The surface this antibody covers spans a helix, short strands and neighbouring loops of a zinc finger protein from Saccharopolyspora, whose sequence here may be a single domain. The binder is an Fv, a pair of heavy and light variable domains. All structures and binding effects are predictions drawn from computer models, not measurements.

Target: MHPFHWVPADGQRHASCDQRPKGGYRSGQRVTTLCGRGVPAEAGDVAWLWETCGDCNVHAHRMAAAPLPR

Starting design: VH: QVQLVQSGAEVKKPGSSVKVSCKASGGTFSKYAISWVRQAPGQGLEWMGGIDLKYGTINYAQKFQGRVTITADESTSTAYMELSSLRSEDTAVYYCARGGPGMPRLLAIWGQGTMVTVSS VL: DIQMTQSPSTLSASVGDRVTITCRASRDVAMHVAWYQQKPGKAPKLLIYLALLLQSGVPSRFSGSGSGTEFTLTISSLQPDDFATYYCQQLYGDPPYTFGGGTKVEIK

The predicted pose of the binder on its target:
């Protein structure tokens, strides 16, 4: 299980480690991304067709690969 | 290899202003954010504000709103922080720091610091 | 503003010790926390970002953990180069991006 989730925001699919809102994000809801930006989320299926944010993807892969402390 | 080189130490009187420069070398200036952090003698770090050159946004901590002005000159790869109406409690080392690739808020690379002393 | 409360403020340790420093946020900051090391007369140096990711060039004996409101920095086996002051910083939401008060790690 990864400590982040994907969220369409500001024209790209971003990753975030914020607490996921109940019922999903509303359009315009602010999210802090793994690439260190505050961006407005976009609800709806069409936004999932946007390009993946490359910076978020790099950080997401690093987080997914990081060893957990014991 | 990016370096941030700051202007030299300054001694100022109360009520005056100081303008500290932060020159970036060895890299592209316009893709990054520059933040300013100060540290009073023997004290911790205090975030003052920052300028995001890629998105053109400037933010200040509320404590400094109205007294601090952060600017940048892309042609010289230099950021500036000006603090006005100086008081003795503004005596501190002032650091600039640059974000990393894809992480504009992160303080990945730091300048050497500029000591500003405010005394009558 | 989000307050970051760091503990302990001072810690005495010997070379080889496992050292743990804690930082608490006044509200949920998810994993938007960085850790810095500062030696006297020098600028801070980034160690950890996103609570757990090691910055390039930082020794693997440094690790970070936590999310939400509680975060730790661990040095698995303290080395002579590690005697310094450590700061956490939250990078969540809107500014300011506040620091903890610092933890000075001293030789025992």
């Amino acid at each position: 299980m990864h400590p982040f989730h994907w969220v369409p925001a500001d024209g790209q699919r971003h990753a975030s480690c914020d607490q996921r809102p109940k019922g999903g994000y509303r359009s315009g809801q602010r999210v802090t991304t793994l690439c260190g930006r505050g961006v407005p989320a976009e609800a709806g299926d069409v936004a999932w067709l946007w390009e993946t944010c490359g910076d978020c993807n790099v950080h997401a892969h690093r987080m997914a690969a990081a060893p957990l402390p014991r | 290899q990016v370096q941030l080189v700051q202007s030299g130490a300054e001694v100022k009187k109360p009520g005056s202003s100081v303008k500290v420069s932060c020159k970036a070398s060895g890299g592209t200036f316009s893709k990054y954010a520059i933040s300013w952090v100060r540290q009073a003698p023997g004290q911790g770090l205090e975030w003052m504000g920052g300028i995001d050159l890629k998105y053109g946004t400037i933010n200040y901590a509320q404590k400094f709103q109205g007294r601090v002005t952060i600017t940048a000159d892309e042609s010289t790869s230099t950021a500036y922080m000006e603090l006005s109406s100086l008081r003795s409690e503004d005596t501190a080392v002032y650091y600039c720091a640059r974000g990393g690739p894809g992480m504009p808020r992160l303080l990945a690379i730091w300048g050497q610091g500029t000591m500003v002393t405010v005394s009558s | 503003d989000i307050q970051m409360t760091q503990s302990p403020s001072t810690l005495s340790a010997s070379v080889g010790d496992r050292v743990t420093i804690t930082c608490r946020a006044s509200r949920d900051v998810a994993m938007h926390v960085a850790w810095y090391q500062q030696k006297p007369g020098k600028a801070p140096k980034l160690l950890i970002y996103l609570a757990l990711l090691l910055q390039s060039g930082v020794p693997s004996r440094f690790s970070g953990s936590g999310s939400g409101t509680e975060f730790t920095l661990t040095i698995s086996s303290l080395q002579p180069d590690d005697f310094a002051t450590y700061y956490c910083q939250q990078l969540y939401g809107d500014p300011p991006y506040t620091f903890g008060g610092g933890t000075k790690v001293e030789i025992k």

Numbering is sequential along each chain rather than following an antibody scheme. Binder residues are marked heavy or light. Each mutant is made from the running best and compared with it.

## Light Leu54→Gln

Q: Light Leu54, in CDR-L2, hydrogen-bonds through its backbone to the target's Arg62. Should Leu54→Gln be avoided?

A: Not necessarily; it is predicted to be neutral, and the starting design remains the running best. Gln makes no steady contact, and light His32 loses its hydrogen bond to the target's Asp18. Neither bond appears decisive here.

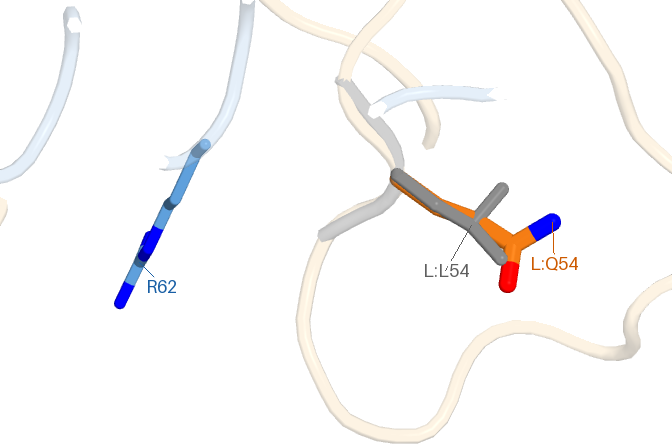
Light Leu54→Gln beside target Arg62, with the old side chain gray, the new one orange and target residues blue. The close-ups each come from a single predicted structure, whose polar contacts are dashed; the discussion ignores those that don't recur across predictions.

## Heavy Gly102→Thr

Q: Heavy Gly102, in CDR-H3, only grazes the target's Cys35, Asp55 and His59. Could Gly102→Thr boost affinity?

A: Yes, predicted binding improves, and this mutant becomes the running best. Thr rests against Asp55 and His59 on the helix, hydrogen-bonding to His59 through both backbone and side chain. A small polar group probably fills space that glycine leaves empty, outweighing a lost contact between light Met31 and the target's Pro3.

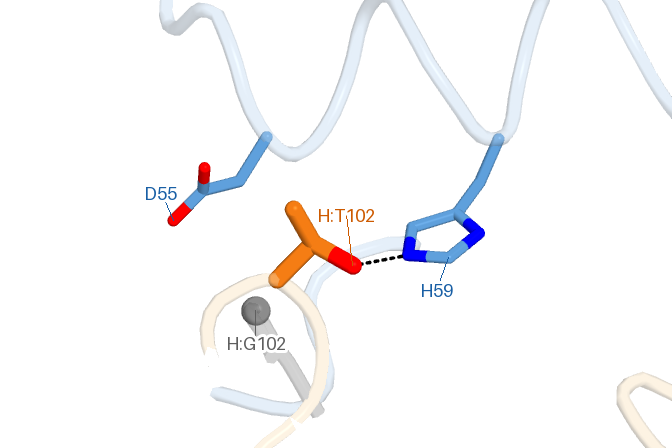
Heavy Gly102→Thr with target Asp55 and His59.

## Heavy Thr102→Ile

Q: Heavy Thr102 lies against the target's Asp55 and His59 and hydrogen-bonds to the latter. In what direction, if any, would Thr102→Ile move binding?

A: Downward, by prediction, so Thr stays. Ile keeps the packing and the backbone bond but has no hydroxyl to offer His59. Losing that side-chain bond is the likely cost.

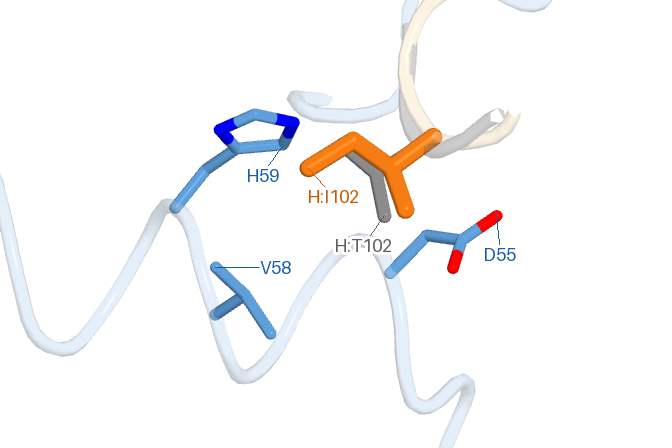
Heavy Thr102→Ile with target Asp55, Val58 and His59.

## Heavy Thr102→Val

Q: Valine has nearly the shape of heavy Thr102, which meets the target's Asp55 and His59. Should Thr102→Val be avoided?

A: Yes, predicted binding drops sharply, and Thr is kept. Val also preserves the packing and backbone bond while losing the side-chain bond. Since a methyl simply replaces the hydroxyl, this suggests that shape alone is not enough. The contacts do not explain why Val fares worse than Ile.

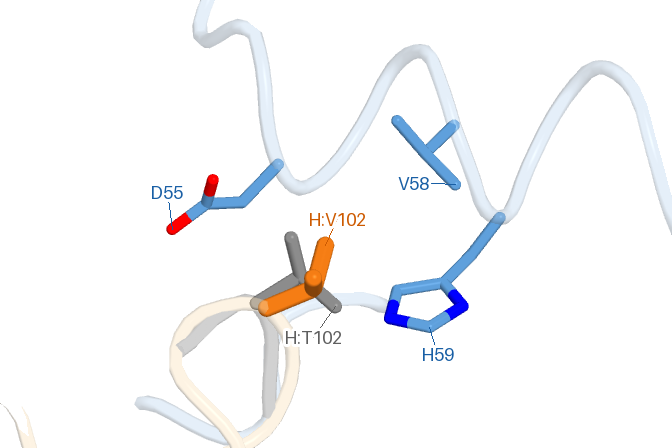
Heavy Thr102→Val with target Asp55, Val58 and His59.

## Light Met31→Trp

Q: Light Met31, in CDR-L1, nestles against the target's Cys17 and Met63. Could Met31→Trp strengthen binding?

A: No, modelled binding is far weaker, and Met stays. Trp keeps both contacts and reaches the target's Pro3, but neighbouring light His32 loses a hydrogen bond to the backbone of the target's Thr32. The large, rigid ring may shift the loop where flexible Met can adapt.

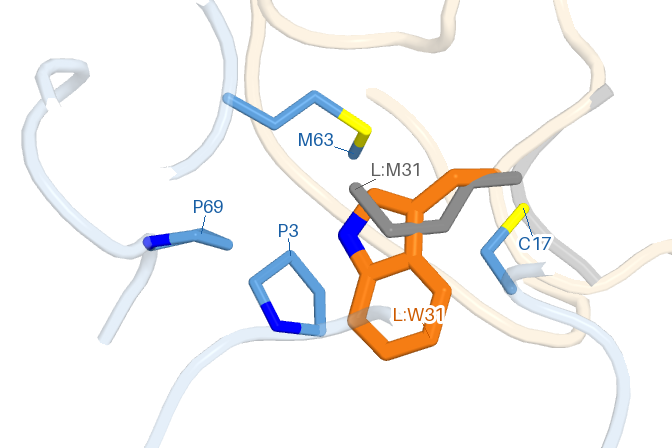
Light Met31→Trp with target Pro3, Cys17, Met63 and Pro69.

## Light Ala30→Val

Q: Light Ala30, also in CDR-L1, touches the target's Cys17. Which way, if at all, would Ala30→Val move binding?

A: Downward in the model, so Ala is retained. Val still touches Cys17, but light His32 loses its own contact there, along with its hydrogen bonds to the target's Asp18 and Thr32 backbone. Light Tyr92 picks up packing and a hydrogen bond with Asp18, apparently too little to compensate. The branched side chain probably crowds a tight spot.

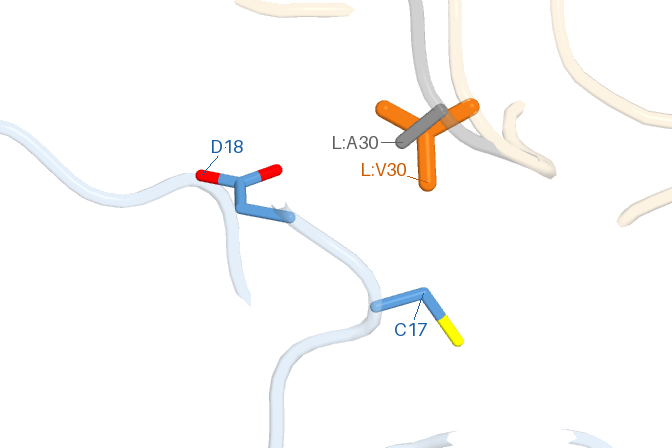
Light Ala30→Val with target Cys17 and Asp18.

## Light Leu50→Met

Q: Light Leu50, in CDR-L2, sits against the target's Leu34 and His59. Should Leu50→Met be avoided?

A: Yes, a large drop is predicted, and Leu stays. Met leaves both partners for the target's Met63. Light His32 again loses its bonds to the target's Asp18 and Thr32 backbone, while light Tyr92 engages Asp18. Leucine's branched shape seems to fit between Leu34 and His59 in a way that an unbranched hydrophobic chain does not.

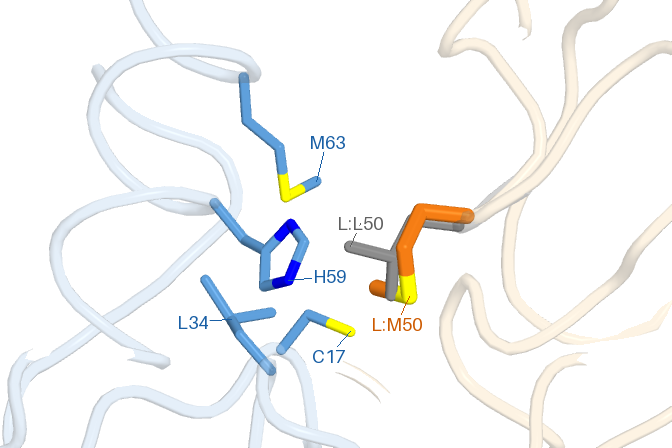
Light Leu50→Met with target Cys17, Leu34, His59 and Met63.

## Heavy Met103→Asn

Q: Heavy Met103, in CDR-H3, leans on the target's Cys35 and His59. Could Met103→Asn raise affinity?

A: Yes, computed binding rises, making this the running best. Asn gives up His59, keeps Cys35 and hydrogen-bonds to the backbone of the target's Leu34. Its amide probably satisfies a backbone carbonyl that Met cannot serve.

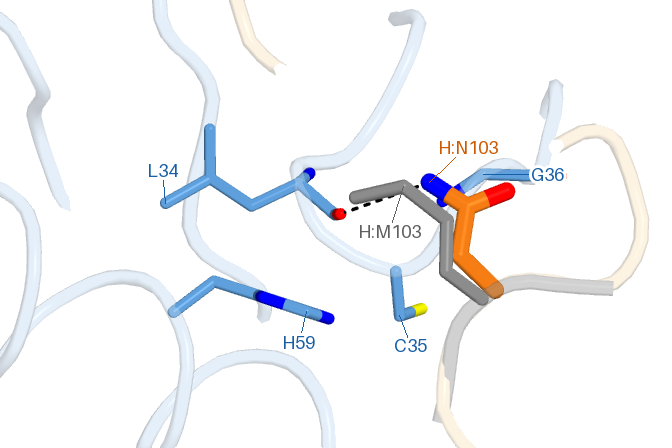
Heavy Met103→Asn with target Leu34, Cys35, Gly36 and His59.

## Heavy Gly100→Met

Q: Heavy Gly100, in CDR-H3, has no steady contact with the target. In what direction, if any, would Gly100→Met move binding?

A: Upward, the prediction says, and Met joins the running best. It only brushes the target's His59, so the contacts do not explain the gain. Replacing a flexible glycine may steady the loop that carries heavy Thr102 and Asn103.

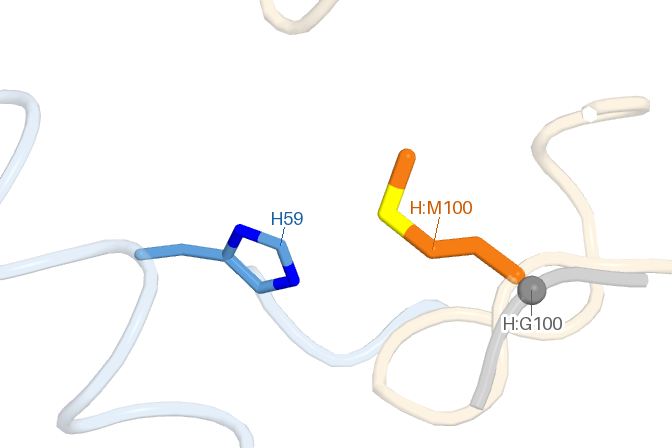
Heavy Gly100→Met with target His59.

## Light Gln55→Glu

Q: Light Gln55, in CDR-L2, makes no lasting contact with the target. Should Gln55→Glu be avoided?

A: Not necessarily; predicted binding is about the same, and the running best stands. Glu finds no partner either, so its charge presumably has little to act on. Light Met31's contact with the target's Pro3, present again in the running best, drops out at no evident cost.

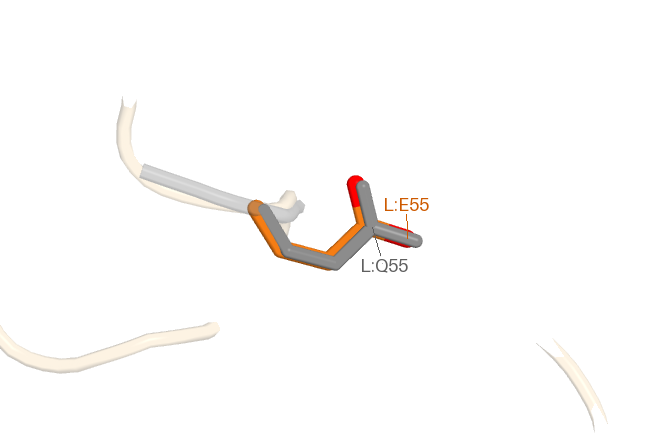
Light Gln55→Glu, with no target residue near enough to draw.

## Light Tyr92→Phe

Q: Light Tyr92, in CDR-L3, rests on the target's Thr32. Could Tyr92→Phe boost affinity?

A: No, binding is expected to stay level, and Tyr is kept. Phe makes the same contact, suggesting that the ring does the work and the hydroxyl is dispensable.

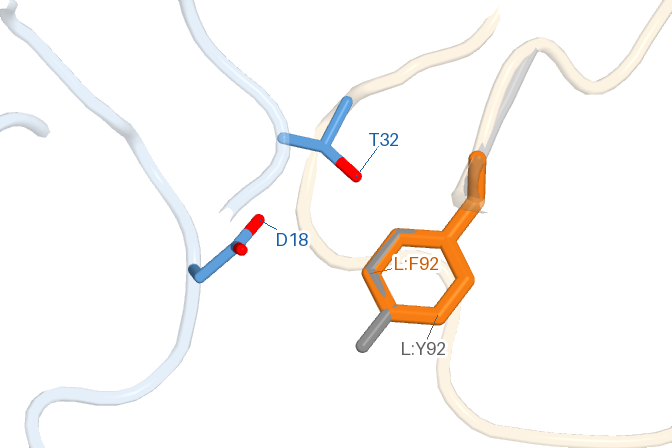
Light Tyr92→Phe with target Asp18 and Thr32.

## Heavy Asn103→Asp

Q: Heavy Asn103 touches the target's Cys35 and hydrogen-bonds to the backbone of its Leu34. Where would Asn103→Asp take binding?

A: Steeply downward in the prediction, so Asn stays. Asp keeps Cys35 but loses the hydrogen bond, probably because a carboxylate cannot donate to a carbonyl and is costly to bury. Heavy Arg105 also loses contact with the target's Arg37, and light His32 loses its bond to the target's Asp18, which light Tyr92 now touches.

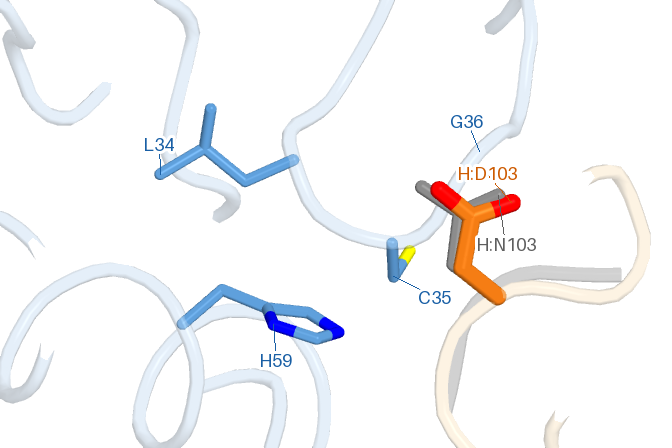
Heavy Asn103→Asp with target Leu34, Cys35, Gly36 and His59.

## Light Leu54→Val

Q: Light Leu54 still reaches the target's Arg62 through a backbone hydrogen bond. Should Leu54→Val be avoided?

A: Not necessarily; the model finds it neutral, and Leu remains. Like Gln, Val has no steady contact with the target. Both lose the Arg62 bond without a clear penalty, so it probably contributes little.

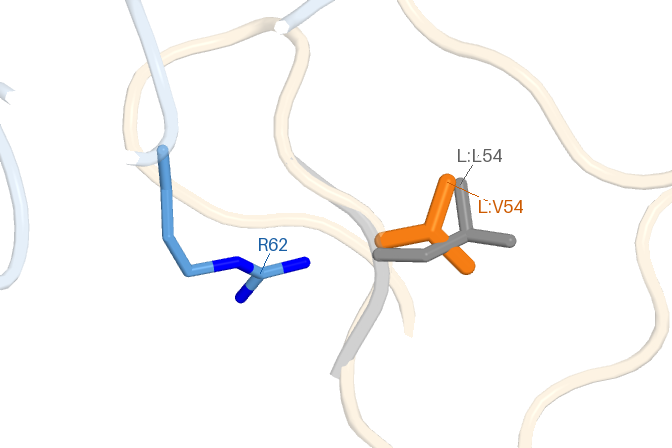
Light Leu54→Val with target Arg62.

## Heavy Thr28→Ile

Q: Heavy Thr28, in CDR-H1, has no steady target contact. Could Thr28→Ile tighten binding?

A: No, predicted binding holds level, and the running best is unchanged. Ile is also out of reach, so its hydrophobic surface presumably has nothing to cover. Light Met31 again slips off the target's Pro3.

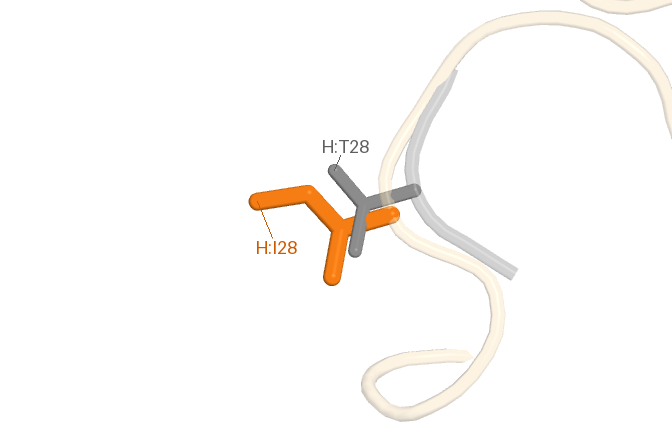
Heavy Thr28→Ile, with no target residue within drawing range.

## Heavy Tyr55→Trp

Q: Heavy Tyr55, in CDR-H2, lies against the target's Arg37. In what direction, if any, would Tyr55→Trp move binding?

A: Neither; modelled binding stays put, and Tyr is retained. Trp also lies against Arg37, and either aromatic face seems to suit the arginine. Heavy Lys54 gains a salt bridge to the target's Asp55 without a net benefit, perhaps because water competes for exposed charges.

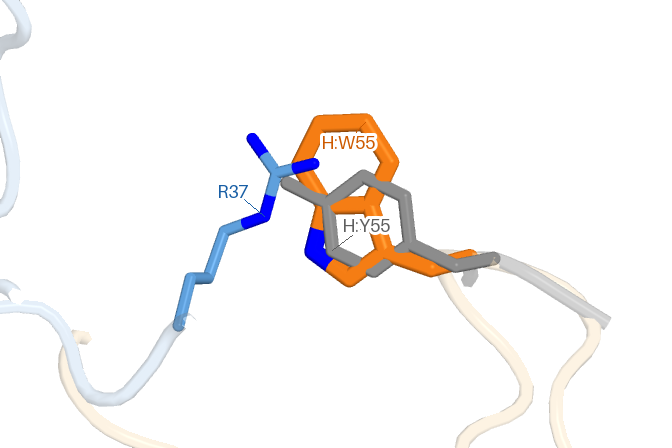
Heavy Tyr55→Trp with target Arg37.

## Heavy Thr102→His

Q: Heavy Thr102 touches the target's Asp55 and His59, with backbone and side-chain hydrogen bonds to His59. Should Thr102→His be avoided?

A: Yes, predicted binding falls a long way, and Thr stays. His keeps the packing and backbone bond, reaches the target's Val58 and hydrogen-bonds to Asp55. Heavy Lys54 also pairs with Asp55, and heavy Asn103 touches His59. However, the side-chain bond to His59 disappears, as it does with Ile and Val, while light Tyr49 stops packing against His59 and light Met31 leaves the target's Pro3. The new contacts apparently cannot replace a small hydroxyl-bearing side chain aimed at His59.

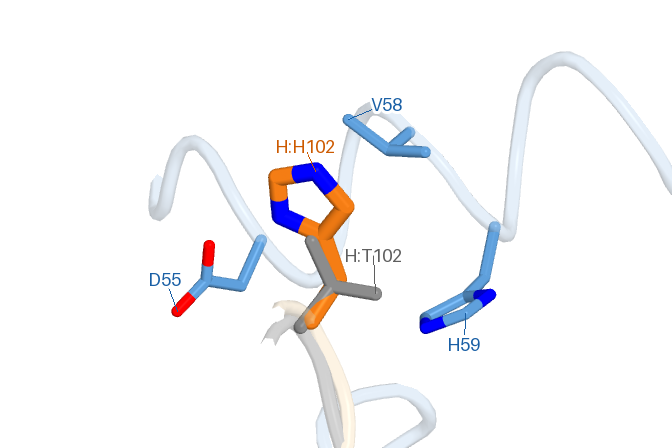
Heavy Thr102→His with target Asp55, Val58 and His59.

## What the target wants

The best design overall carries heavy Gly100→Met + Gly102→Thr + Met103→Asn. It is predicted to bind far better than the start, with a confidently modelled interface.

Final design: VH: QVQLVQSGAEVKKPGSSVKVSCKASGGTFSKYAISWVRQAPGQGLEWMGGIDLKYGTINYAQKFQGRVTITADESTSTAYMELSSLRSEDTAVYYCARGMPTNPRLLAIWGQGTMVTVSS VL: DIQMTQSPSTLSASVGDRVTITCRASRDVAMHVAWYQQKPGKAPKLLIYLALLLQSGVPSRFSGSGSGTEFTLTISSLQPDDFATYYCQQLYGDPPYTFGGGTKVEIK

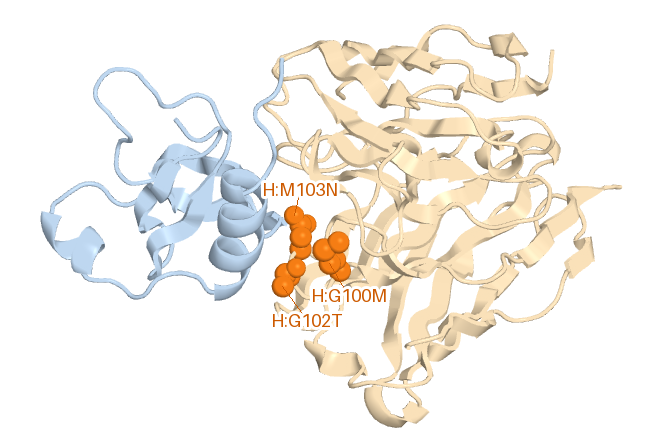
The whole final complex, with the target pale blue, the binder pale orange and side chains that differ from the start as orange spheres.

The predictions favor compact, uncharged hydrogen-bonding side chains in CDR-H3: Thr at heavy 102 for the target's His59, and Asn at heavy 103 for the backbone of its Leu34. They also favor Met over Gly at heavy 100, for reasons that remain uncertain.

On the light chain, they favor keeping the existing hydrophobic fit: small Ala30 against the target's Cys17, flexible Met31 among its Pro3, Cys17 and Met63, and branched Leu50 among its Leu34, His59 and Met63. Either aromatic tried serves at light 92 and heavy 55, while the mutations tried at light 54, light 55 and heavy 28 make little difference.

Other modelled contacts are never tested by direct mutation. Heavy Arg105 meets the target's Gly36 and Arg37, light His32 its Cys17, Asp18 and Thr32, and light Gly93 its Thr32. Light Tyr49 and Leu53 line the helix.

The predictions argue against removing the hydroxyl at heavy 102, placing a negative charge at heavy 103, adding bulk at light 30 or 31, and trading light Leu50 for Met. On this surface, they reward a well-placed hydrogen bond and a close fit more than a larger side chain that touches more of the target.